Mutating a minibinder against the phosphatase SixA

The target was phosphohistidine phosphatase SixA from Anaeromyxobacter, and the binder was a 74-residue minibinder.

Target sequence: MELLLVRHAIAARTSSRGESADARRPLTAEGRRRMVRGARGLAALVAELDGVFPSPLVRAVETARIVADAYGLTPEEGLPALAPDRPPQEVIAWLCARRRDGTVALVGHEPHLSRLAALLVAGDPEPLFTFRKGGACLLTLDGTPRPGGARLRWLATAKVLRLLGAREAKG

Starting binder sequence: MKSIEDYDVELVSKSGRVYKVSSDSIKRVSDPRLRIVLESVRALSRVLIDVFEDSGEYKVEMFGKKYTVKIKRK

Predicted complex (target, then binder):
């Protein structure tokens, strides 16, 4: 199976403190516009998706809708394992329980995504690289999802994805 | 369709060291982290050549290191 990891796009800041205020931070208008272009670029790198799963936080849900729209899909319900305060091992457990061929996209947060990627690729959650907002990486998982059982195919910034997305706008 | 084989693709470090981004050159790289960078760059460049006419460049940051990728048609 293949796993597309996406960091949510640029989100609004809040003057309020607390988990509830943070969880409700929406994307900025610029963040939305850039992510639409970036999602077109994702479609140039990954031809098909079998599902798009966000963290439950608003900025991840909104990013997942933009990505899903580029593939003619509806995003799935929020996946609690992708919340930024959860151990990345919960995502691996979810992948094992789901156990399907194909490609799924997971929309999440830093540093959770870089820890998840490191855990899958190297067997240890110490980050090997980081994601930019609206950036993505593609992993190939051979056999049952497990720590150290993945290979990194590519890592792209949102800017690279937008460059690819500009090509599709010429149609 | 453009083919990546019709392009010179190079990864340039901050120190100016140049690495060829080709399947053959990548296979000869002994540093596993550098091999991952080169493979990622090759995958992205294979699609980006359709965006770039004769030449282009973009930046990559992995493993705490910054690189410039240069693409030029042969």
């Amino acid at each position: 199976m293949e796993l597309l990891l996406v960091r949510h796009a640029i989100a609004a800041r809040t003057s309020s403190r607390g988990e509830s205020a943070d969880a409700r931070r929406p994307l900025t208008a610029e963040g939305r516009r850039r992510m639409v272009r970036g999602a077109r670029g994702l479609a140039a790198l990954v031809a098909e998706l079998d599902g798009v799963f966000p963290s439950p936080l608003v900025r991840a849900v909104e990013t997942a809708r933009i990505v899903a729209d580029a593939y003619g899909l509806t995003p799935e319900e929020g996946l609690p394992a992708l919340a930024p305060d959860r151990p990345p091992q919960e995502v691996i457990a979810w992948l094992c329980a789901r156990r399907r061929d194909g490609t799924v996209a997971l929309v999440g947060h830093e540093p959770h995504l870089s820890r998840l990627a490191a855990l899958l690729v190297a067997g240890d959650p110490e980050p090997l690289f980081t994601f930019r907002k609206g950036g993505a990486c593609l992993l190939t998982l051979d056999g049952t999802p497990r720590p150290g059982g993945a290979r990194l195919r590519w890592l792209a910034t949102a800017k690279v994805l937008r460059l690819l997305g500009a090509r599709e706008a010429k149609g | 369709m453009k083919s990546i084989e019709d392009y010179d693709v190079e990864l340039v470090s901050k120190s100016g060291r140049v690495y060829k981004v080709s399947s053959d050159s990548i296979k000869r790289v002994s540093d596993p982290r550098l091999r991952i960078v080169l493979e990622s760059v090759r995958a992205l460049s294979r699609v980006l050549i359709d965006v770039f006419e004769d030449s282009g460049e973009y930046k990559v940051e992995m493993f705490g290191k910054k690189y410039t990728v240069k693409i030029k048609r042969k």

Both the structures and the verdicts on binding described here were computed by structure prediction; nobody measured them.

The first design carried one mutation, S40N, on the binder's second helix. It was predicted to be strongly advantageous, and it became the parent sequence. In the starting model, the binder's S40 packed against the target's W154, and its side chain hydrogen-bonded to the backbone of the target's L155. N40 kept that hydrogen bond and the contact with W154, and also packed against L155. The likely reason is size: asparagine is still polar, but its longer side chain can cover more of the target while holding the same bond.

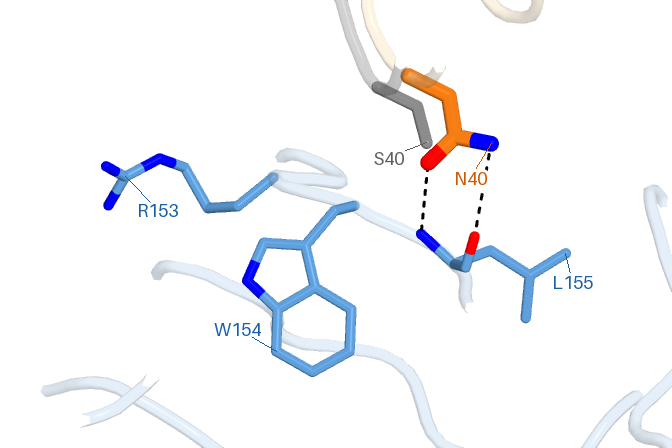
Close-up of S40N, with the old side chain in gray, the new one in orange and the target's R153, W154 and L155 in blue. These views use one predicted model apiece and draw its polar contacts as dashes; the text follows the consensus of the predictions, so the two can differ.

The next design combined L44R, F52L and K59E. Together they were expected to hurt badly, so the parent sequence stayed as it was. The binder's L44 sits on helix 2 and had packed against the target's L45, W154 and A156. F52, further along the helix, had no steady contact, and K59, on the third strand, only grazed the target's V160. With the three changes the model no longer placed the binder with confidence, so no new contacts can be read. L44R is a plausible culprit, since it puts a positive charge where a greasy side chain had been, but the mutations were not tested apart.

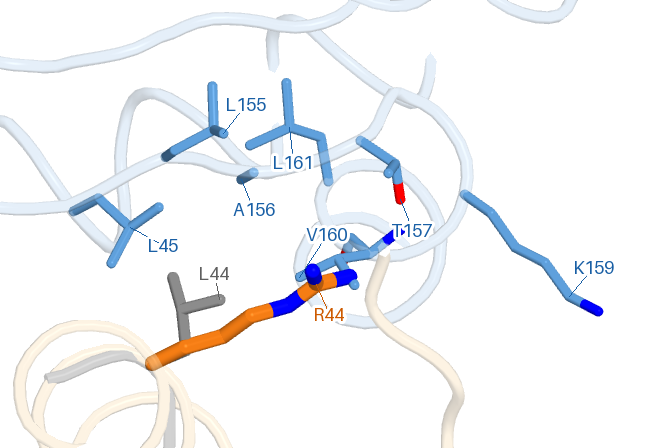
Close-up of L44R, laid onto the earlier design's pose, with the target's L45, L155, A156, T157, K159, V160 and L161.

Then came A43L with F63A. By the score this pair was far inferior, and it was dropped. The binder's A43, on helix 2, had made only a light contact with the target's R153 and W154. F63, in a loop, had packed on the target's L128 and joined it through a backbone-to-backbone hydrogen bond. The new model gave no trustworthy placement. One mutation added bulk at a small site and the other removed an aromatic ring from a contact, so either or both could be to blame.

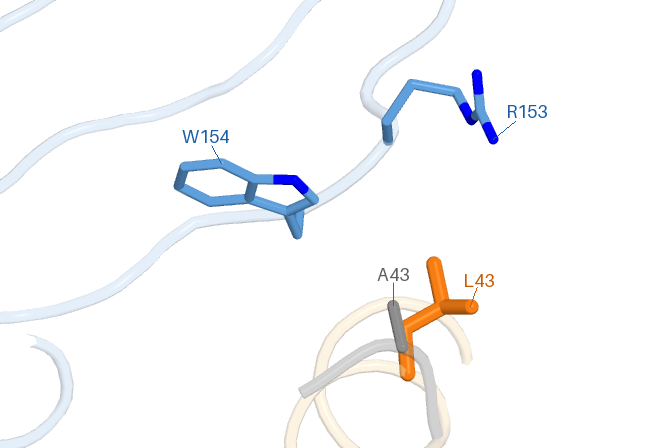
Close-up of A43L, with the target's R153 and W154.

V47P and K59D were tried together next. The modelled interface improved, and the pair was carried forward into the parent sequence. This is a surprise on paper, because proline cannot supply the usual backbone hydrogen bond inside a helix, and position 47 is on helix 2. V47 had touched the target's A44, L45 and L164; P47 kept only L164. D59 lost the faint contact K59 had made with V160. Elsewhere, the binder's A43 now packed on W154 and V51 on L163. Those gains may account for the improvement, but the contacts cannot say which mutation produced them.

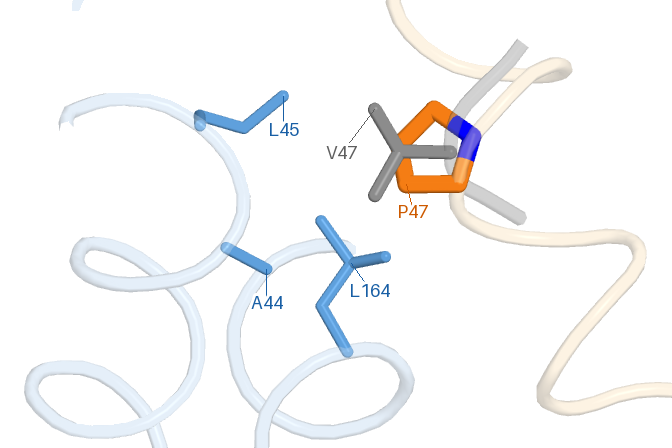
Close-up of V47P, with the target's A44, L45 and L164.

S23K and V60L followed. Predicted affinity stayed about level, so the pair was tolerated but not adopted. The binder's residue 23 lies in a loop and had no steady contact with the target either as serine or as lysine. V60, on the third strand, had none either, while L60 reached just far enough to graze the target's L155. The extra length of leucine probably explains that touch, and a touch so light fits a result that hardly moved.

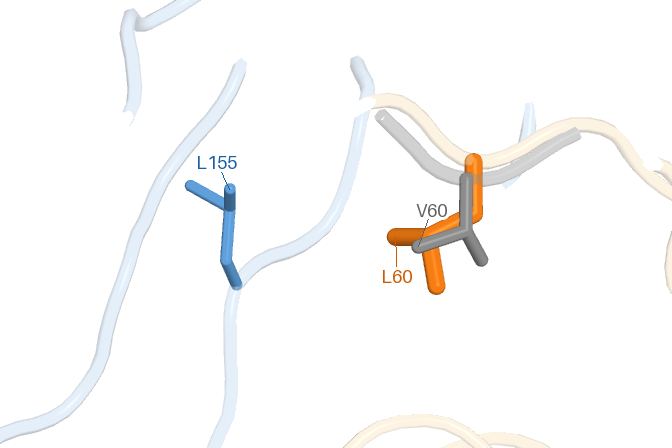
Close-up of V60L in the design that also carried S23K, with the target's L155.

V60L then returned in different company, with L38F and I71V. This set was predicted to be advantageous, and all three mutations entered the parent sequence. L60 again made only its light contact with the target's L155. F38, on helix 2, and V71, on the fourth strand, had no steady contact with the target, and neither had the residues they replaced. The contacts therefore don't explain the gain. The binder's own packing may have improved, but that is a guess, and the credit belongs to the set.

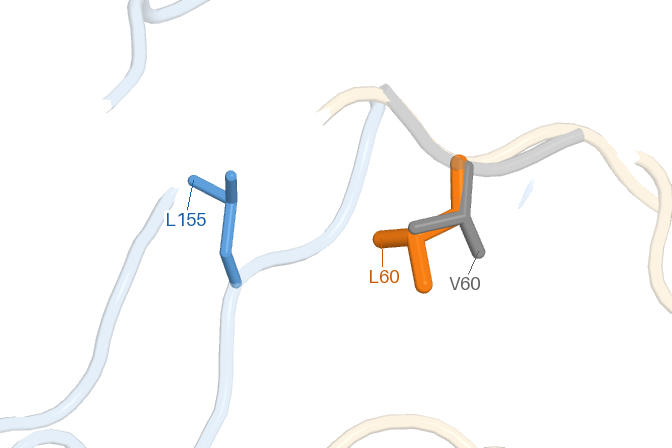
Close-up of V60L in the design that also carried L38F and I71V, with the target's L155.

The next design changed F52P, L60Y and F63W. The modelled interface deteriorated severely, and the parent sequence was kept. The pose shifted, and all three positions were left without steady contact. The binder's F52 had packed on the target's L163, L60 had grazed L155, and F63 had held L128 by packing and by its backbone hydrogen bond. L48, not itself mutated, also lost its contact with L163. A proline at position 52 may have disturbed the helix, although P47 had been accepted in the same helix, so the damage can't be pinned on one change.

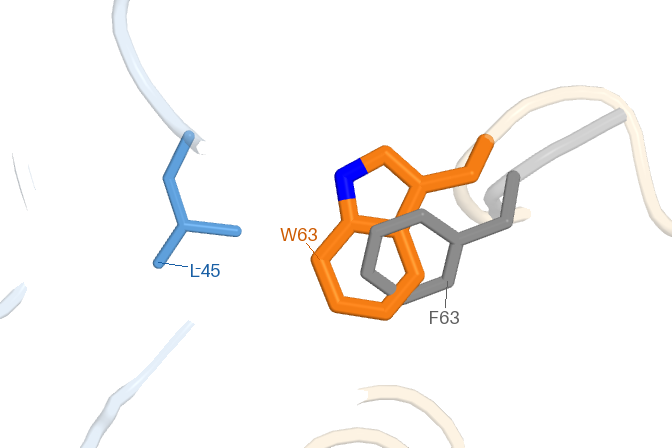
Close-up of F63W, with the old binder laid onto the new pose and the target's L45.

N40L, Y58F and F63E were combined next. They were predicted to be very damaging, and none was kept. The binder's N40 had packed on W154 and L155 and hydrogen-bonded to the backbone of L155; Y58, on the third strand, had packed on V160; F63 had its two links to L128. No confident placement came back. Leucine cannot make the side-chain hydrogen bond that N40 made, which is one likely loss, but F63E also swapped an aromatic ring for a negative charge, and the two effects can't be separated.

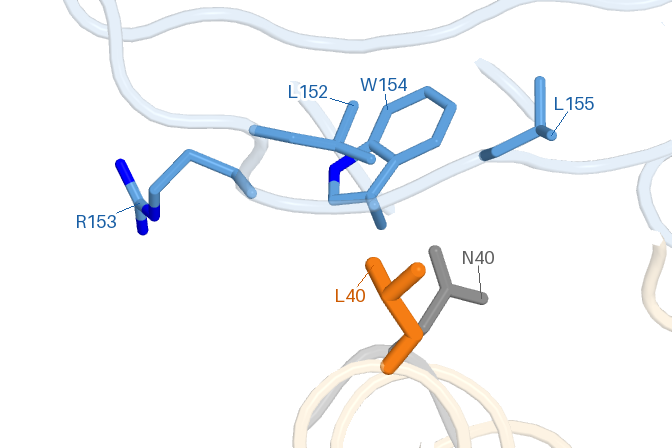
Close-up of N40L, with the target's L152, R153, W154 and L155.

L44M and L48Y stayed closer to the original chemistry. Even so, the design was far inferior by the score, and the parent sequence was unchanged. Both positions are on helix 2. In the parent, L44 packed on the target's L45, W154, A156 and V160, and L48 on L163 and L164. The model lost its confident placement of the binder. Methionine is nonpolar like leucine, so polarity is no explanation there; the bulkier, partly polar tyrosine at 48 may have fitted poorly, though the pair was never split.

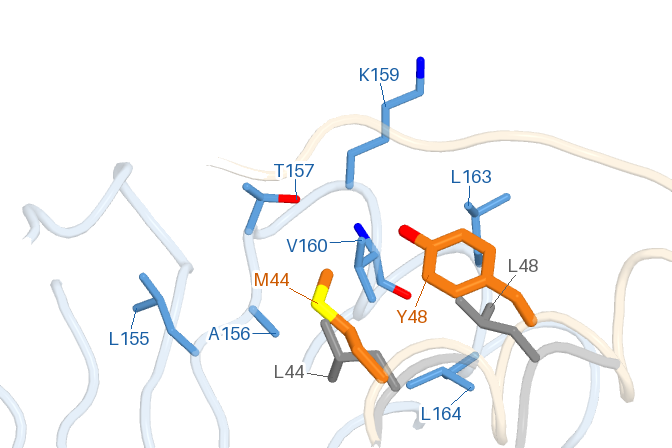
Close-up of L44M and L48Y, laid onto the earlier design's pose, with the target's L155, A156, T157, K159, V160, L163 and L164.

A43V was then paired with E61I. Predicted affinity decreased sharply, and the pair was set aside. Here the contacts explain little. The binder's V43 still packed on the target's W154, as A43 had. At position 61, on the third strand, the light contact with L155 remained, while the one with F129 gave way to one with the target's R132. Valine's extra bulk might have strained a close fit, but this is only a possibility.

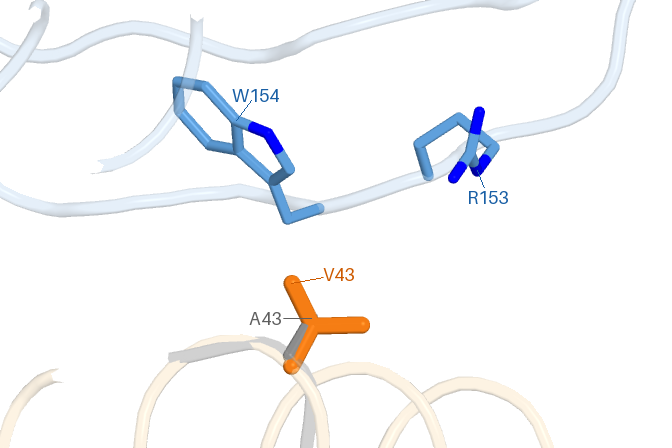
Close-up of A43V, with the target's R153 and W154.

V51E, M62I and F63G made up the next design. Together they were expected to hurt a great deal, and the parent sequence held. The binder's V51, on helix 2, had packed on the target's L163 and R167. M62, on the third strand, had lightly touched L128, F129, L152 and L155, and F63 had its packing and backbone bond with L128. The new pose could not be trusted. A glutamate might in principle have suited R167, but glycine at 63 had no side chain left to pack on L128, which is a likely part of the loss.

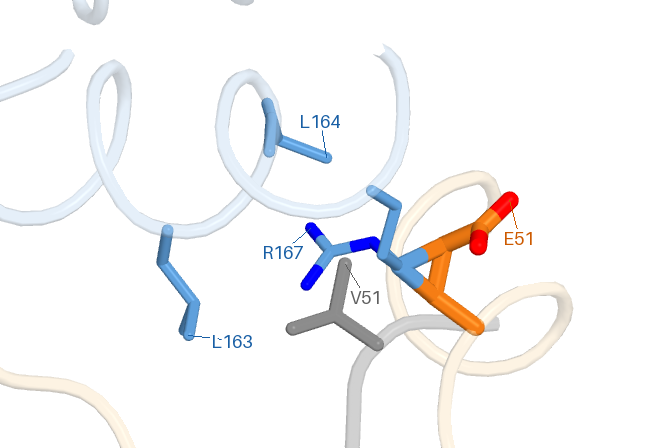
Close-up of V51E, with the target's L163, L164 and R167.

Next came L44Q, F52Y and F63W. The trio was predicted to be severely damaging, and it was not carried forward. The binder's L44 had spanned L45, W154, A156 and V160, F52 had packed on L163, and F63 on L128. Again no dependable placement emerged. Two of the changes kept an aromatic ring, whereas L44Q put a polar group among mostly nonpolar neighbors, which makes it a reasonable suspect, though not a proven one.

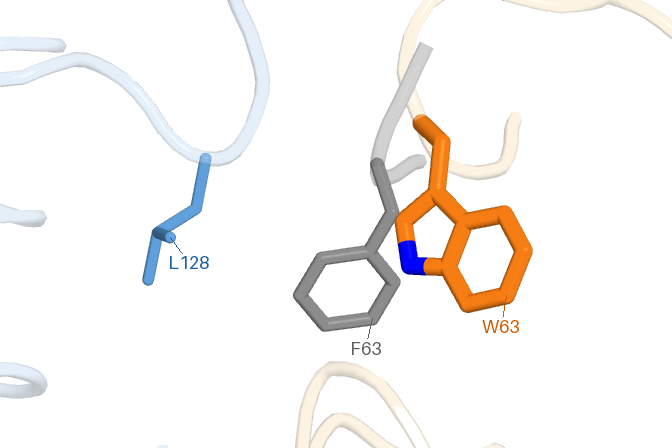
Close-up of F63W, laid onto the earlier design's pose, with the target's L128.

L44E and F63L came together. The modelled interface deteriorated badly, and the parent sequence remained in place. Confidence in the pose was lost once more. The binder's E44 would bring a negative charge to the same nonpolar neighbors, a probable cost. L63 would still be greasy but would lack the aromatic ring that had packed on L128, so it may have contributed too.

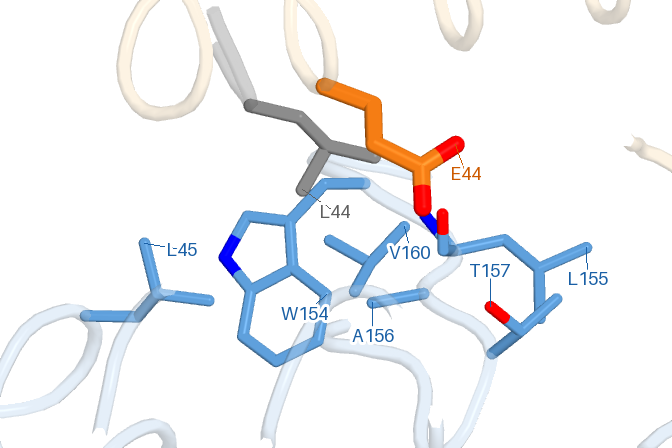
Close-up of L44E, with the target's L45, W154, L155, A156, T157 and V160.

L48I, L60A and F63Y made a gentler set on paper. By the score it was nonetheless far inferior, and it was rejected. The binder's I48 still packed on the target's L163 and L164. A60 lost the faint touch on L155. Y63 still packed on L128, but the backbone hydrogen bond was gone. There were gains, including a salt bridge from the binder's D59 to the target's K159, yet N40 and A43 both lost their packing on W154. Those losses are the likeliest reason, and the new charge pair evidently did not make up for them.

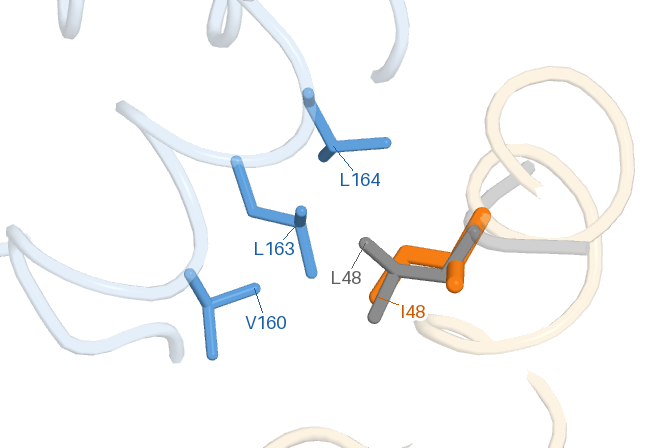
Close-up of L48I, with the target's V160, L163 and L164.

M62G was tried with F63R. The pair was predicted to be highly damaging, and the parent sequence stood. The binder's R63 formed a salt bridge with the target's E126, a sensible match of opposite charges, but the contacts with L128 were lost and the pose shifted. G62 kept light touches on L128 and F129 and lost those on L152 and L155. On helix 2, N40 no longer packed on W154, nor L44 on L45. The new salt bridge probably cost more in lost packing than it returned.

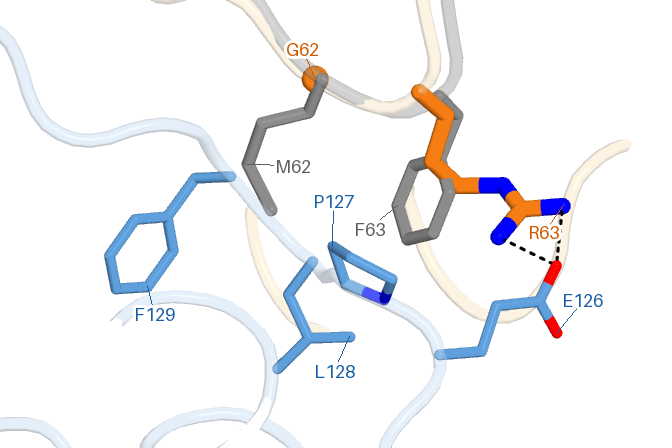
Close-up of F63R and M62G, with the old binder laid onto the new pose and the target's E126, P127, L128 and F129.

That closed the series. The best design was the parent sequence as it stood after L38F, V60L and I71V, together with the earlier S40N, V47P and K59D. Its predicted affinity was far above that of the starting binder.

Best binder sequence: MKSIEDYDVELVSKSGRVYKVSSDSIKRVSDPRLRIVFENVRALSRPLIDVFEDSGEYDLEMFGKKYTVKVKRK

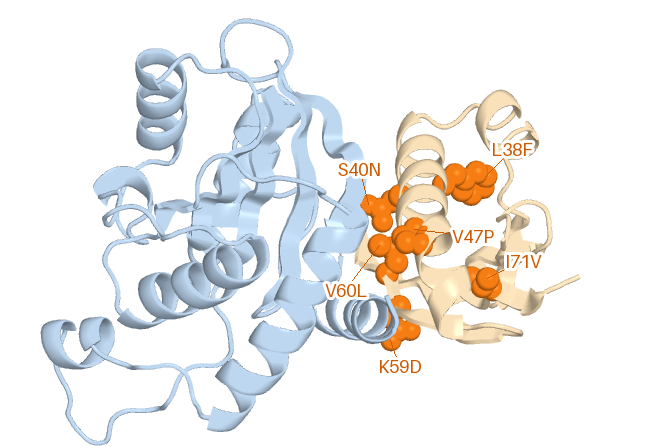
The whole complex, with the target in pale blue, the binder in pale orange and the side chains that differ from the start shown as orange spheres.

What does this target want from a binder? The predictions favor a mostly greasy helix, with one polar residue at its W154 end. At position 40, asparagine is the best supported choice, because S40N was tested alone: it packs on W154 and L155 and bonds to the backbone of L155. Position 43 seems to want a small alanine, since both larger replacements failed, though each had a partner. Position 44 seems to want leucine, set among L45, W154, A156 and V160; arginine, glutamine, glutamate and even methionine all appeared in failed designs. Leucine at 48, valine at 51 and phenylalanine at 52 cover L163, with L164 and R167 close by, and D50 adds a salt bridge to R167. Proline was accepted at 47 but not, in its one combination, at 52.

On the other side, Y58 packs on V160, and F63 holds L128 through its ring and its backbone. Every replacement tried at 63 sat in a failed design, always beside other mutations, so keeping phenylalanine is the cautious choice. What the predictions advise against is putting charge or polarity at 44, adding bulk at 43, or chasing a new salt bridge at the expense of the packing around W154 and L128.